Student: The target is a putative transposase from Lachnospiraceae, a YhgA-like domain-containing protein, possibly just one domain of it. Its sequence is MDVTVTKEYKDRLFRLVFQDKKDLLSLYNAVNKSSYENPEELQILTLENMIYLKMKNDISFLLGDILNLYEHQSTVNPNMPVRGFLYFAEMYQKYLMKYKYRLFSTKLIMLPRPQYIVFYNGLENQPDRFELKMSDAFLPAMTSMEPCLECTVLMLNINLGRNRELMEGCRKLKEYAMFVATVREIYPLTKRWTVPYRNVSAIMS

The starting design is an 81-residue minibinder: METIIKFLFKLSKKAMKQAKDKISKEEMDELQRAYDEASNAFNEMISKGASDEEFRKSSSLIILVVDLHFLIEEILEKIEQ

Where do they meet?

Tutor: The binder's first and fourth helices cover a largely hydrophobic patch that includes target Leu16, Val17, Phe179, Val183 and Ile186, bordered by Tyr9, Arg12 and Glu175. Every structure and outcome here is a computational prediction, with no experiment behind it. Each trial swaps binder residues in the incumbent, the best design so far.

Student: The first trial is Glu73→Leu, at a residue in helix 4 that forms a salt bridge with target Arg12. What happens?

Tutor: It ranks about level with the start, which remains the incumbent. Leucine rests against target Tyr9 and Arg12, so nonpolar contact may make up for the lost charge pair.

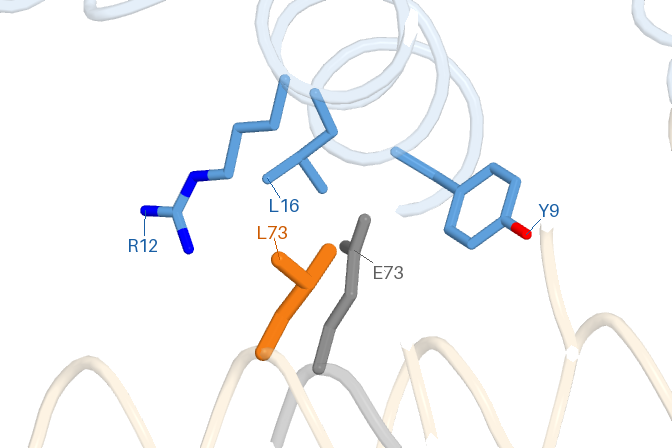
Glu73→Leu beside target Tyr9, Arg12 and Leu16, with the old side chain gray, the new one orange and target residues blue. Throughout, dashed lines are the polar contacts of just the one model drawn; some don't hold up in repeat predictions, and the text doesn't count them.

Student: Next is Asp67→Leu + His69→Val + Phe70→Ile + Glu74→Phe, all in helix 4. Asp67 hydrogen-bonds to target Tyr187, His69 meets Tyr9, Phe70 meets both plus Tyr197, and Glu74 grazes Tyr197.

Tutor: That scores below the incumbent. The binder docks differently, with Leu67 against target Val195 and Val200, Val69 and Ile70 against Val5, and Phe74 against Val3. These new hydrophobic contacts apparently fail to compensate for the original arrangement, though no single swap can be blamed.

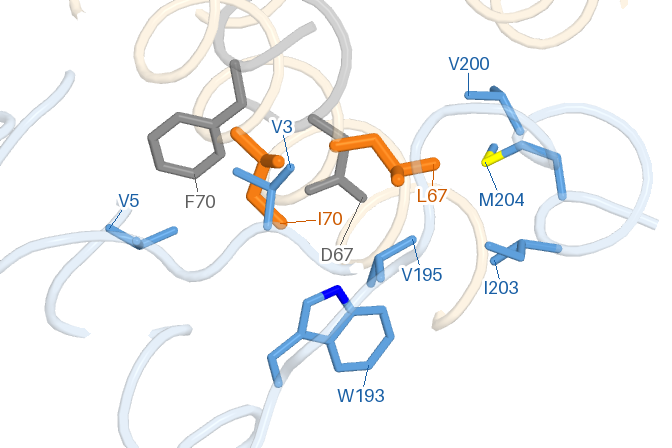
Phe70→Ile and Asp67→Leu with target residues including Val3, Val5, Val195 and Val200.

Student: What about Phe70→Ile alone, replacing the ring among those target tyrosines?

Tutor: The ranking is essentially unchanged. Isoleucine keeps target Tyr9 and trades Tyr187 and Tyr197 for Val5, so an aromatic ring seems dispensable here.

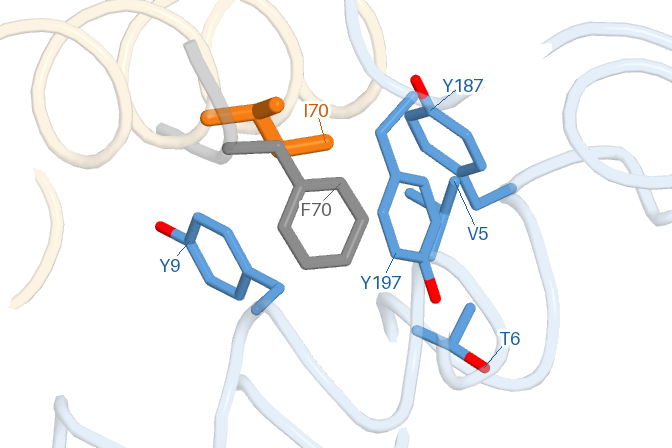
Phe70→Ile with target Val5, Tyr9, Tyr187 and Tyr197.

Student: Now Thr3→Tyr + Phe7→Trp + Leu11→Val + Phe70→Met. In helix 1, Thr3 brushes target Glu175, Phe7 covers Leu16 and Val17, and Leu11 meets Leu16. Phe70 still has its tyrosines.

Tutor: This set is expected to reduce affinity. The binder cannot be placed reliably, so the new contacts are unknown. Resizing several side chains on one face of helix 1 might spoil its fit.

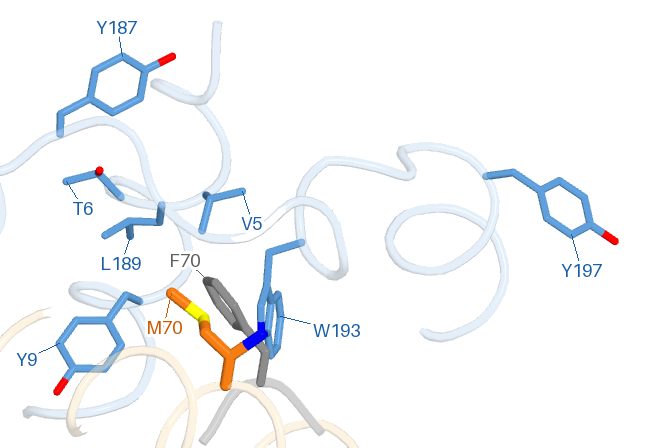
Phe70→Met with target residues including Tyr9, Tyr187 and Tyr197.

Student: And Thr3→Arg, at that light contact with target Glu175?

Tutor: It scores on a par with the incumbent. Arginine makes a salt bridge to Glu175 but also approaches the target's positive Arg171 and Lys172, and binder Ile4 loses its backbone hydrogen bond to Glu175. Gain and cost plausibly cancel.

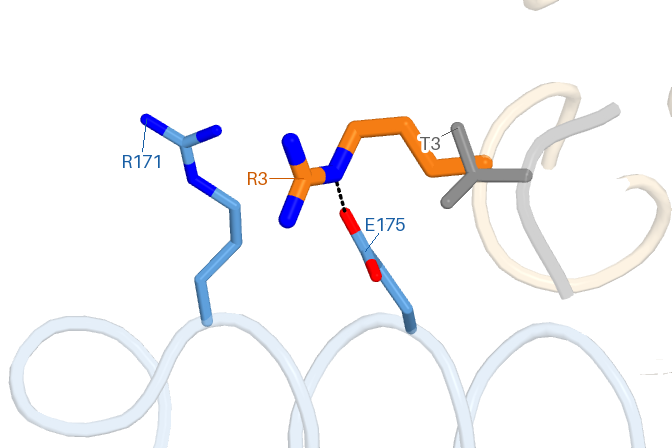
Thr3→Arg with target Arg171 and Glu175.

Student: How does Leu11→Val fare by itself? The leucine lies against target Leu16.

Tutor: It ranks worse. Valine only skims target Leu16 and Val17, the binder shifts, and binder Met1 loses contact with target Met178 and Phe179. Valine is shorter and less suited to a helix, so leucine's reach and shape probably both matter.

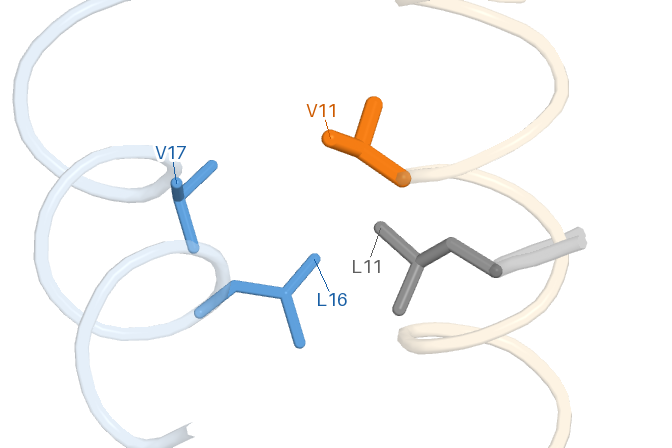
Leu11→Val with target Leu16 and Val17.

Student: Then His69→Val alone, where the histidine leans on target Tyr9?

Tutor: This is expected to enhance affinity, and it becomes the incumbent. Valine makes only faint contact with target Tyr9 and Leu13, but the binder resettles: its Leu11 gains target Val17 and its Glu73 hydrogen-bonds to the backbone of target Leu13, while the hydrogen bonds from its Ile4 and Asp67 go. Removing a bulky polar ring may allow a better seating. The same swap was in the second trial, so a losing combination can hide a useful change.

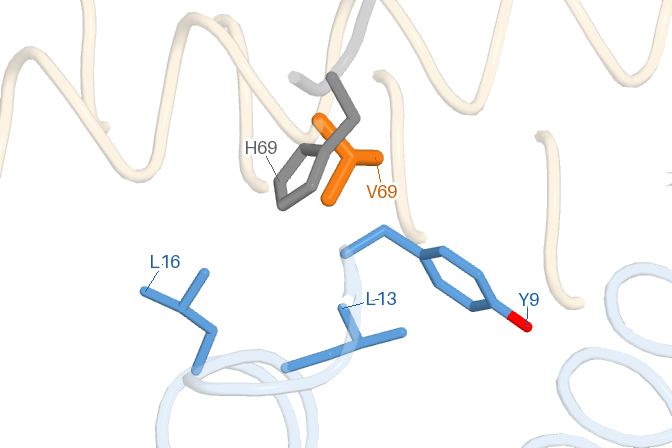
His69→Val with target Tyr9, Leu13 and Leu16.

Student: With Val69 carried forward, what does Ile63→Val do? That helix 4 residue now touches target Ile186 and Tyr187.

Tutor: It ranks neither better nor worse. The binder moves and valine has no lasting target partner, suggesting that those contacts contribute little in this arrangement.

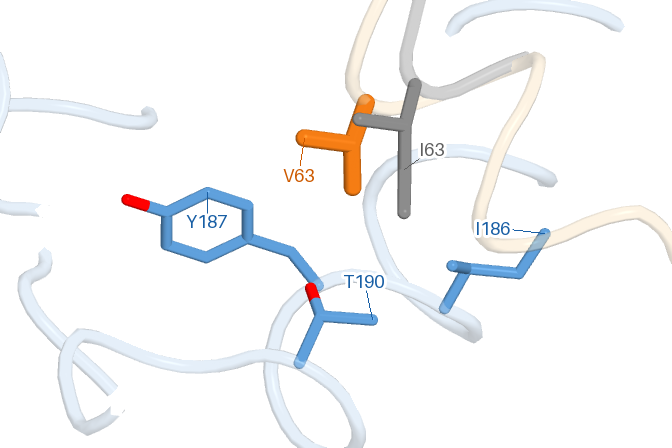
Ile63→Val with target Ile186, Tyr187 and Thr190.

Student: Consider Leu11→Ala + Ile62→Phe + Asp67→Glu + Glu77→Pro. Leu11 contacts target Leu16 and Val17, Ile62 sits on Thr182, Val183 and Ile186, Asp67 has no regular partner, and Glu77 pairs with Lys56.

Tutor: It scores far below the incumbent, and no trustworthy complex emerges. Alanine shortens a side chain where valine already did harm, phenylalanine may crowd its patch, and proline tends to break helices. Any of these could contribute.

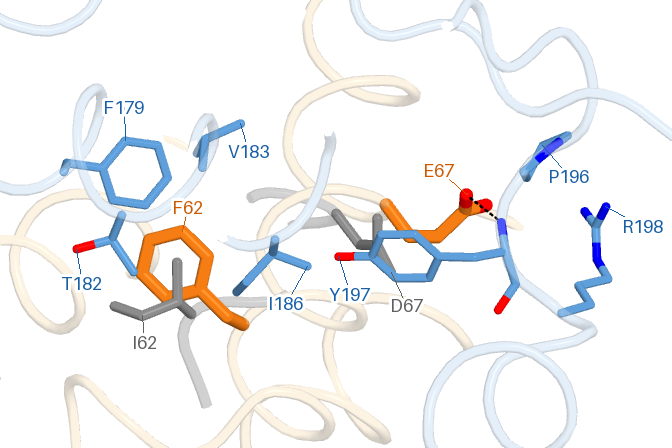
Ile62→Phe and Asp67→Glu with target residues including Thr182, Val183, Ile186 and Tyr197.

Student: What about Glu80→Gln, near the binder's C-terminus? The glutamate has a salt bridge to target Arg12.

Tutor: Expected affinity holds steady, although glutamine keeps no consistent contact. A charge pair at the edge, competing with water, is probably worth little.

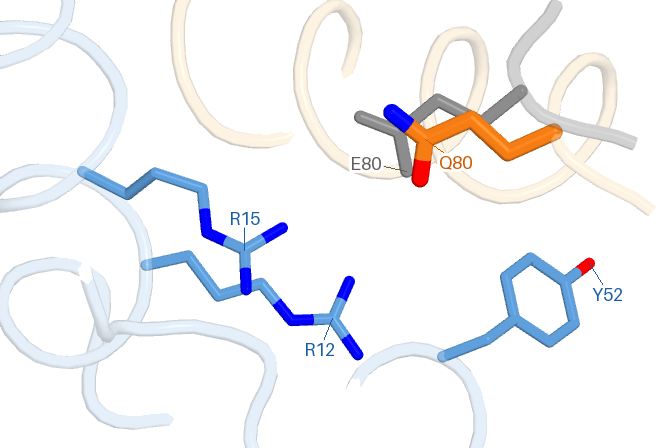
Glu80→Gln with target Arg12, Arg15 and Tyr52.

Student: Next, Ile4→Leu + Phe7→Ser + Arg56→Met + Phe70→Glu. Ile4 touches target Glu175 and Phe179, Phe7 touches Val17 and Lys172, Arg56 in helix 3 lies on Met178, and Phe70 now just grazes Lys7.

Tutor: The combination scores about the same. Leu4 keeps its partners and adds target Val17 and Lys172, Ser7 hydrogen-bonds to Lys172, Met56 keeps Met178, and Glu70 brushes Tyr9. Leucine may be covering for the missing ring at position 7.

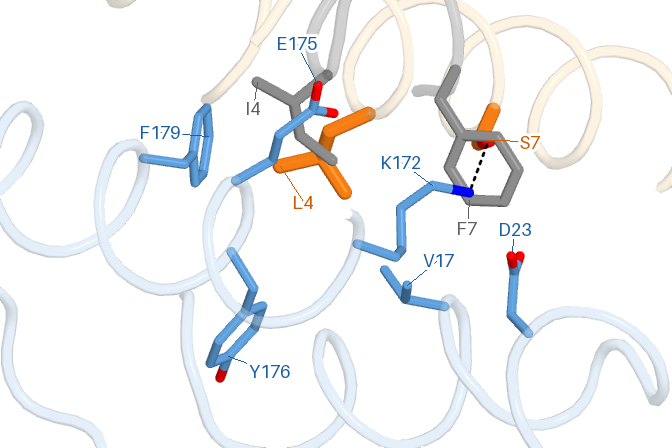
Ile4→Leu and Phe7→Ser with target residues including Val17, Lys172, Glu175 and Phe179.

Student: And Ile4→Leu + Phe7→Leu + Leu11→Lys + Ile63→Lys? Ile4 and Phe7 start as before, with Leu11 on target Leu16 and Val17, and Ile63 on Ile186 and Tyr187.

Tutor: That one ranks worse, with the binder displaced. Both new leucines keep the old partners, Lys63 retains target Tyr187, and Lys11 hardly reaches Leu16 and Gln19. A charge at hydrophobic position 11 is a reasonable suspect, but this trial doesn't isolate it.

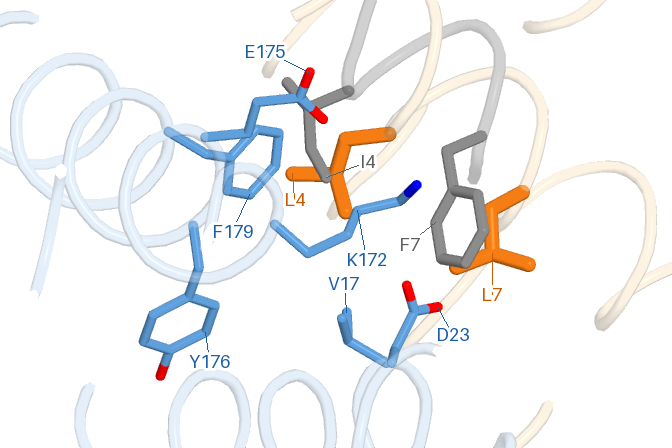
Ile4→Leu and Phe7→Leu with target residues including Val17, Lys172, Glu175 and Phe179.

Student: Val65 in helix 4 sits against target Phe179. What comes of Val65→Tyr?

Tutor: It is expected to reduce affinity sharply. The binder shifts, and tyrosine makes only a glancing contact with Phe179. The likely explanation is that a space suited to valine cannot take a large ring with a hydroxyl.

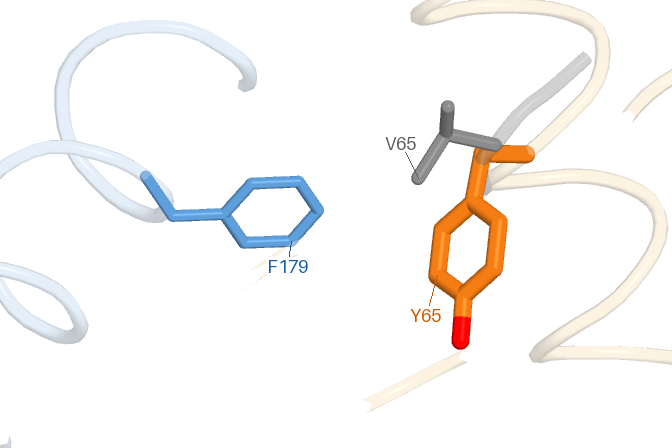
Val65→Tyr with target Phe179.

Student: How about Met1→Ile? The methionine precedes helix 1 and contacts target Phe179 and Thr182.

Tutor: It scores below the incumbent. Isoleucine loses both and touches target Met178 instead. Methionine's long, flexible chain probably reaches where a branched one cannot.

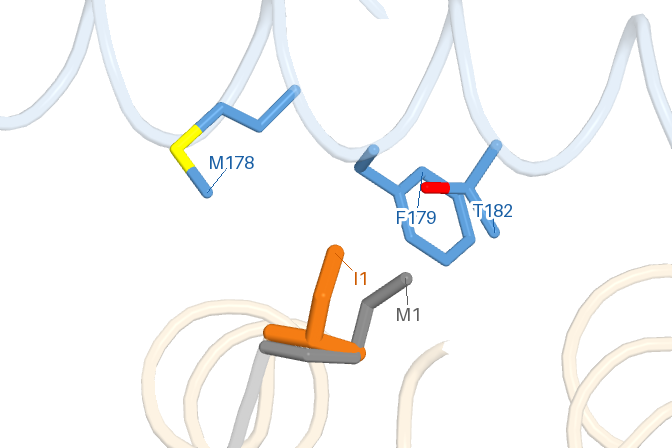
Met1→Ile with target Met178, Phe179 and Thr182.

Student: Now Thr3→Ser + Glu37→Ala + Asp67→Tyr + Phe70→Glu. Thr3 rests on target Glu175, Phe70 grazes Lys7, and neither Asp67 nor helix 2's Glu37 has a persistent contact.

Tutor: This ranks better, and the whole set passes into the incumbent. Ser3 hydrogen-bonds to target Glu175, Tyr67 lies against Tyr197, and Ala37 brushes that same ring. Glu70 touches target Thr6 and Tyr9, hydrogen-bonding to Thr6's side chain and backbone. Engaging these target loops plausibly helps, but the credit is shared: Glu70 also appeared in an earlier set that brought no gain.

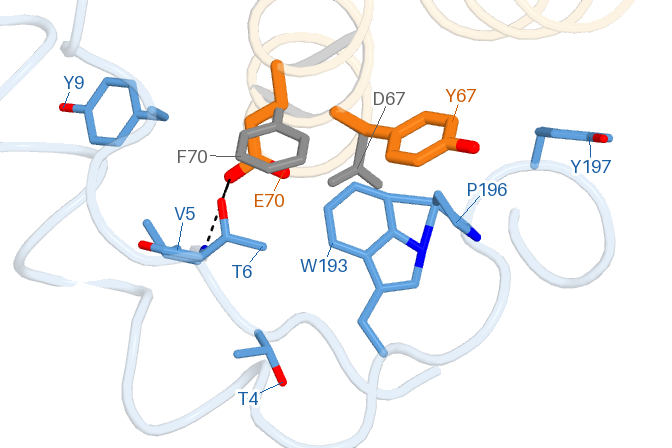
Phe70→Glu and Asp67→Tyr, with the old binder laid onto the new pose, near target Val5, Thr6, Tyr9 and Tyr197.

Student: On that design, what does Ser59→His do? The serine touches target Ile186.

Tutor: It scores level, so Ser59 stays. Histidine keeps Ile186, while elsewhere binder Glu74 gains a salt bridge to target Lys7 and binder Arg33 leaves target Tyr197. The position seems to have room for a larger side chain without rewarding it.

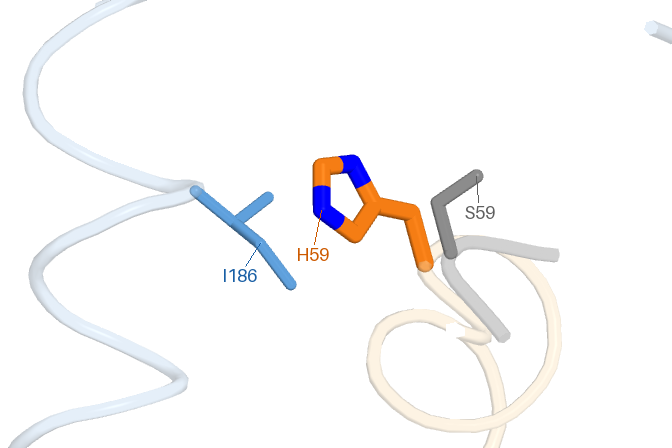
Ser59→His with target Ile186.

Student: And Glu74→Gln, at a helix 4 residue with no stable target contact?

Tutor: It scores above the incumbent and replaces it. Glutamine has no stable partner either. Elsewhere, binder Arg56 gains a salt bridge to target Glu185 and binder Leu64 meets target Pro196, but the contacts don't explain how the swap brings this about.

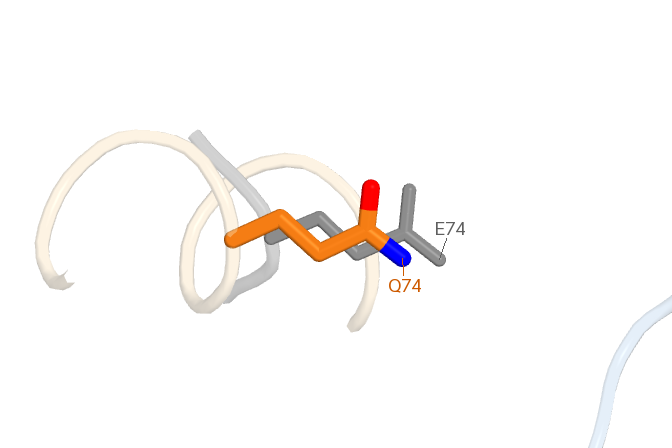
Glu74→Gln, with no target residue near enough to be drawn.

Student: What of Ala34→Ser + Leu64→Met + Glu70→Ser + Glu77→Gln? Ala34 skims target Tyr197, Leu64 touches Pro196, Glu70 hydrogen-bonds to Thr6 and the Tyr9 backbone, and Glu77 brushes Arg12 and Lys56.

Tutor: The ranking hardly moves, and the incumbent stands. The binder shifts, leaving Ser34 free, Met64 on target Met204, Ser70 hydrogen-bonded to Lys10 and Gln77 against Lys7. One set of contacts seems to substitute for another.

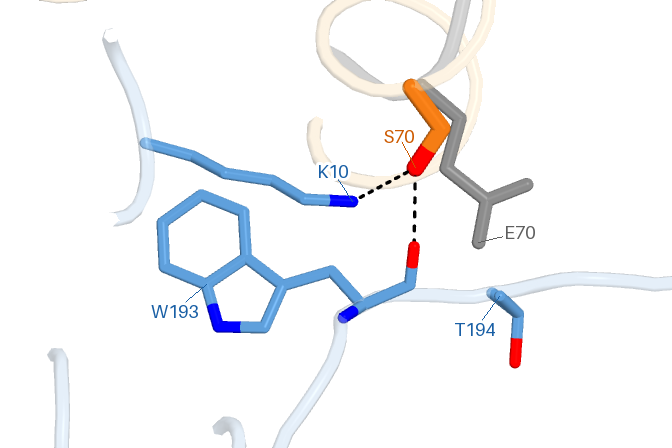
Glu70→Ser, with the old binder laid onto the new pose, near target Lys10, Trp193 and Thr194.

Student: Which design comes out best overall?

Tutor: The one carrying Thr3→Ser + Glu37→Ala + Asp67→Tyr + His69→Val + Phe70→Glu + Glu74→Gln. It ranks far better than the start, with a confidently predicted interface. Its sequence is MESIIKFLFKLSKKAMKQAKDKISKEEMDELQRAYDAASNAFNEMISKGASDEEFRKSSSLIILVVYLVELIEQILEKIEQ

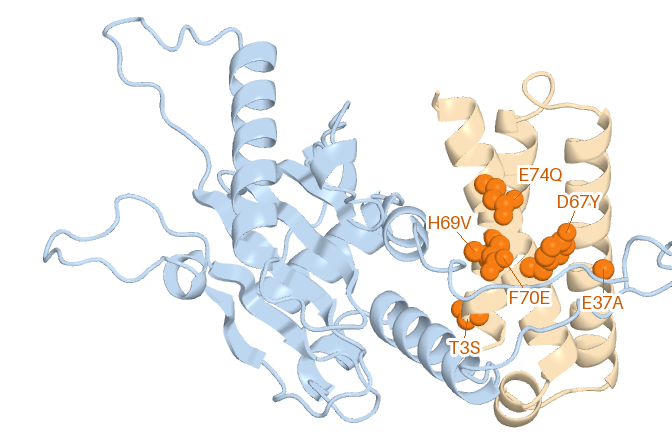
The whole final complex, with the target pale blue, the binder pale orange and side chains that differ from the start as orange spheres.

Student: So what does this target want from a binder?

Tutor: The predictions favor a closely fitted hydrophobic center. Binder Met1, Ile4, Leu8 and Val65 gather around target Phe179, Leu11 covers target Leu16 and Val17, and Ile62 and Val66 meet target Val183. Single swaps support a long, flexible chain at position 1, leucine's reach at 11, and compact valines at 65 and 69.

Around that center, they favor Ser3 hydrogen-bonding to target Glu175, Tyr67 against target Val3, Val5, Val195 and Tyr197, and Glu70 hydrogen-bonding to the target's N-terminal loop, though these are supported only as a group. Neutral glutamine is preferred to glutamate at 74, while the salt bridges from 73 and 80 to target Arg12 each look replaceable.

They argue against shortening position 11, branching at 1 and bulk at 65. Less certainly, since the evidence comes from combinations, they also discourage a charge at 11 and a proline in helix 4.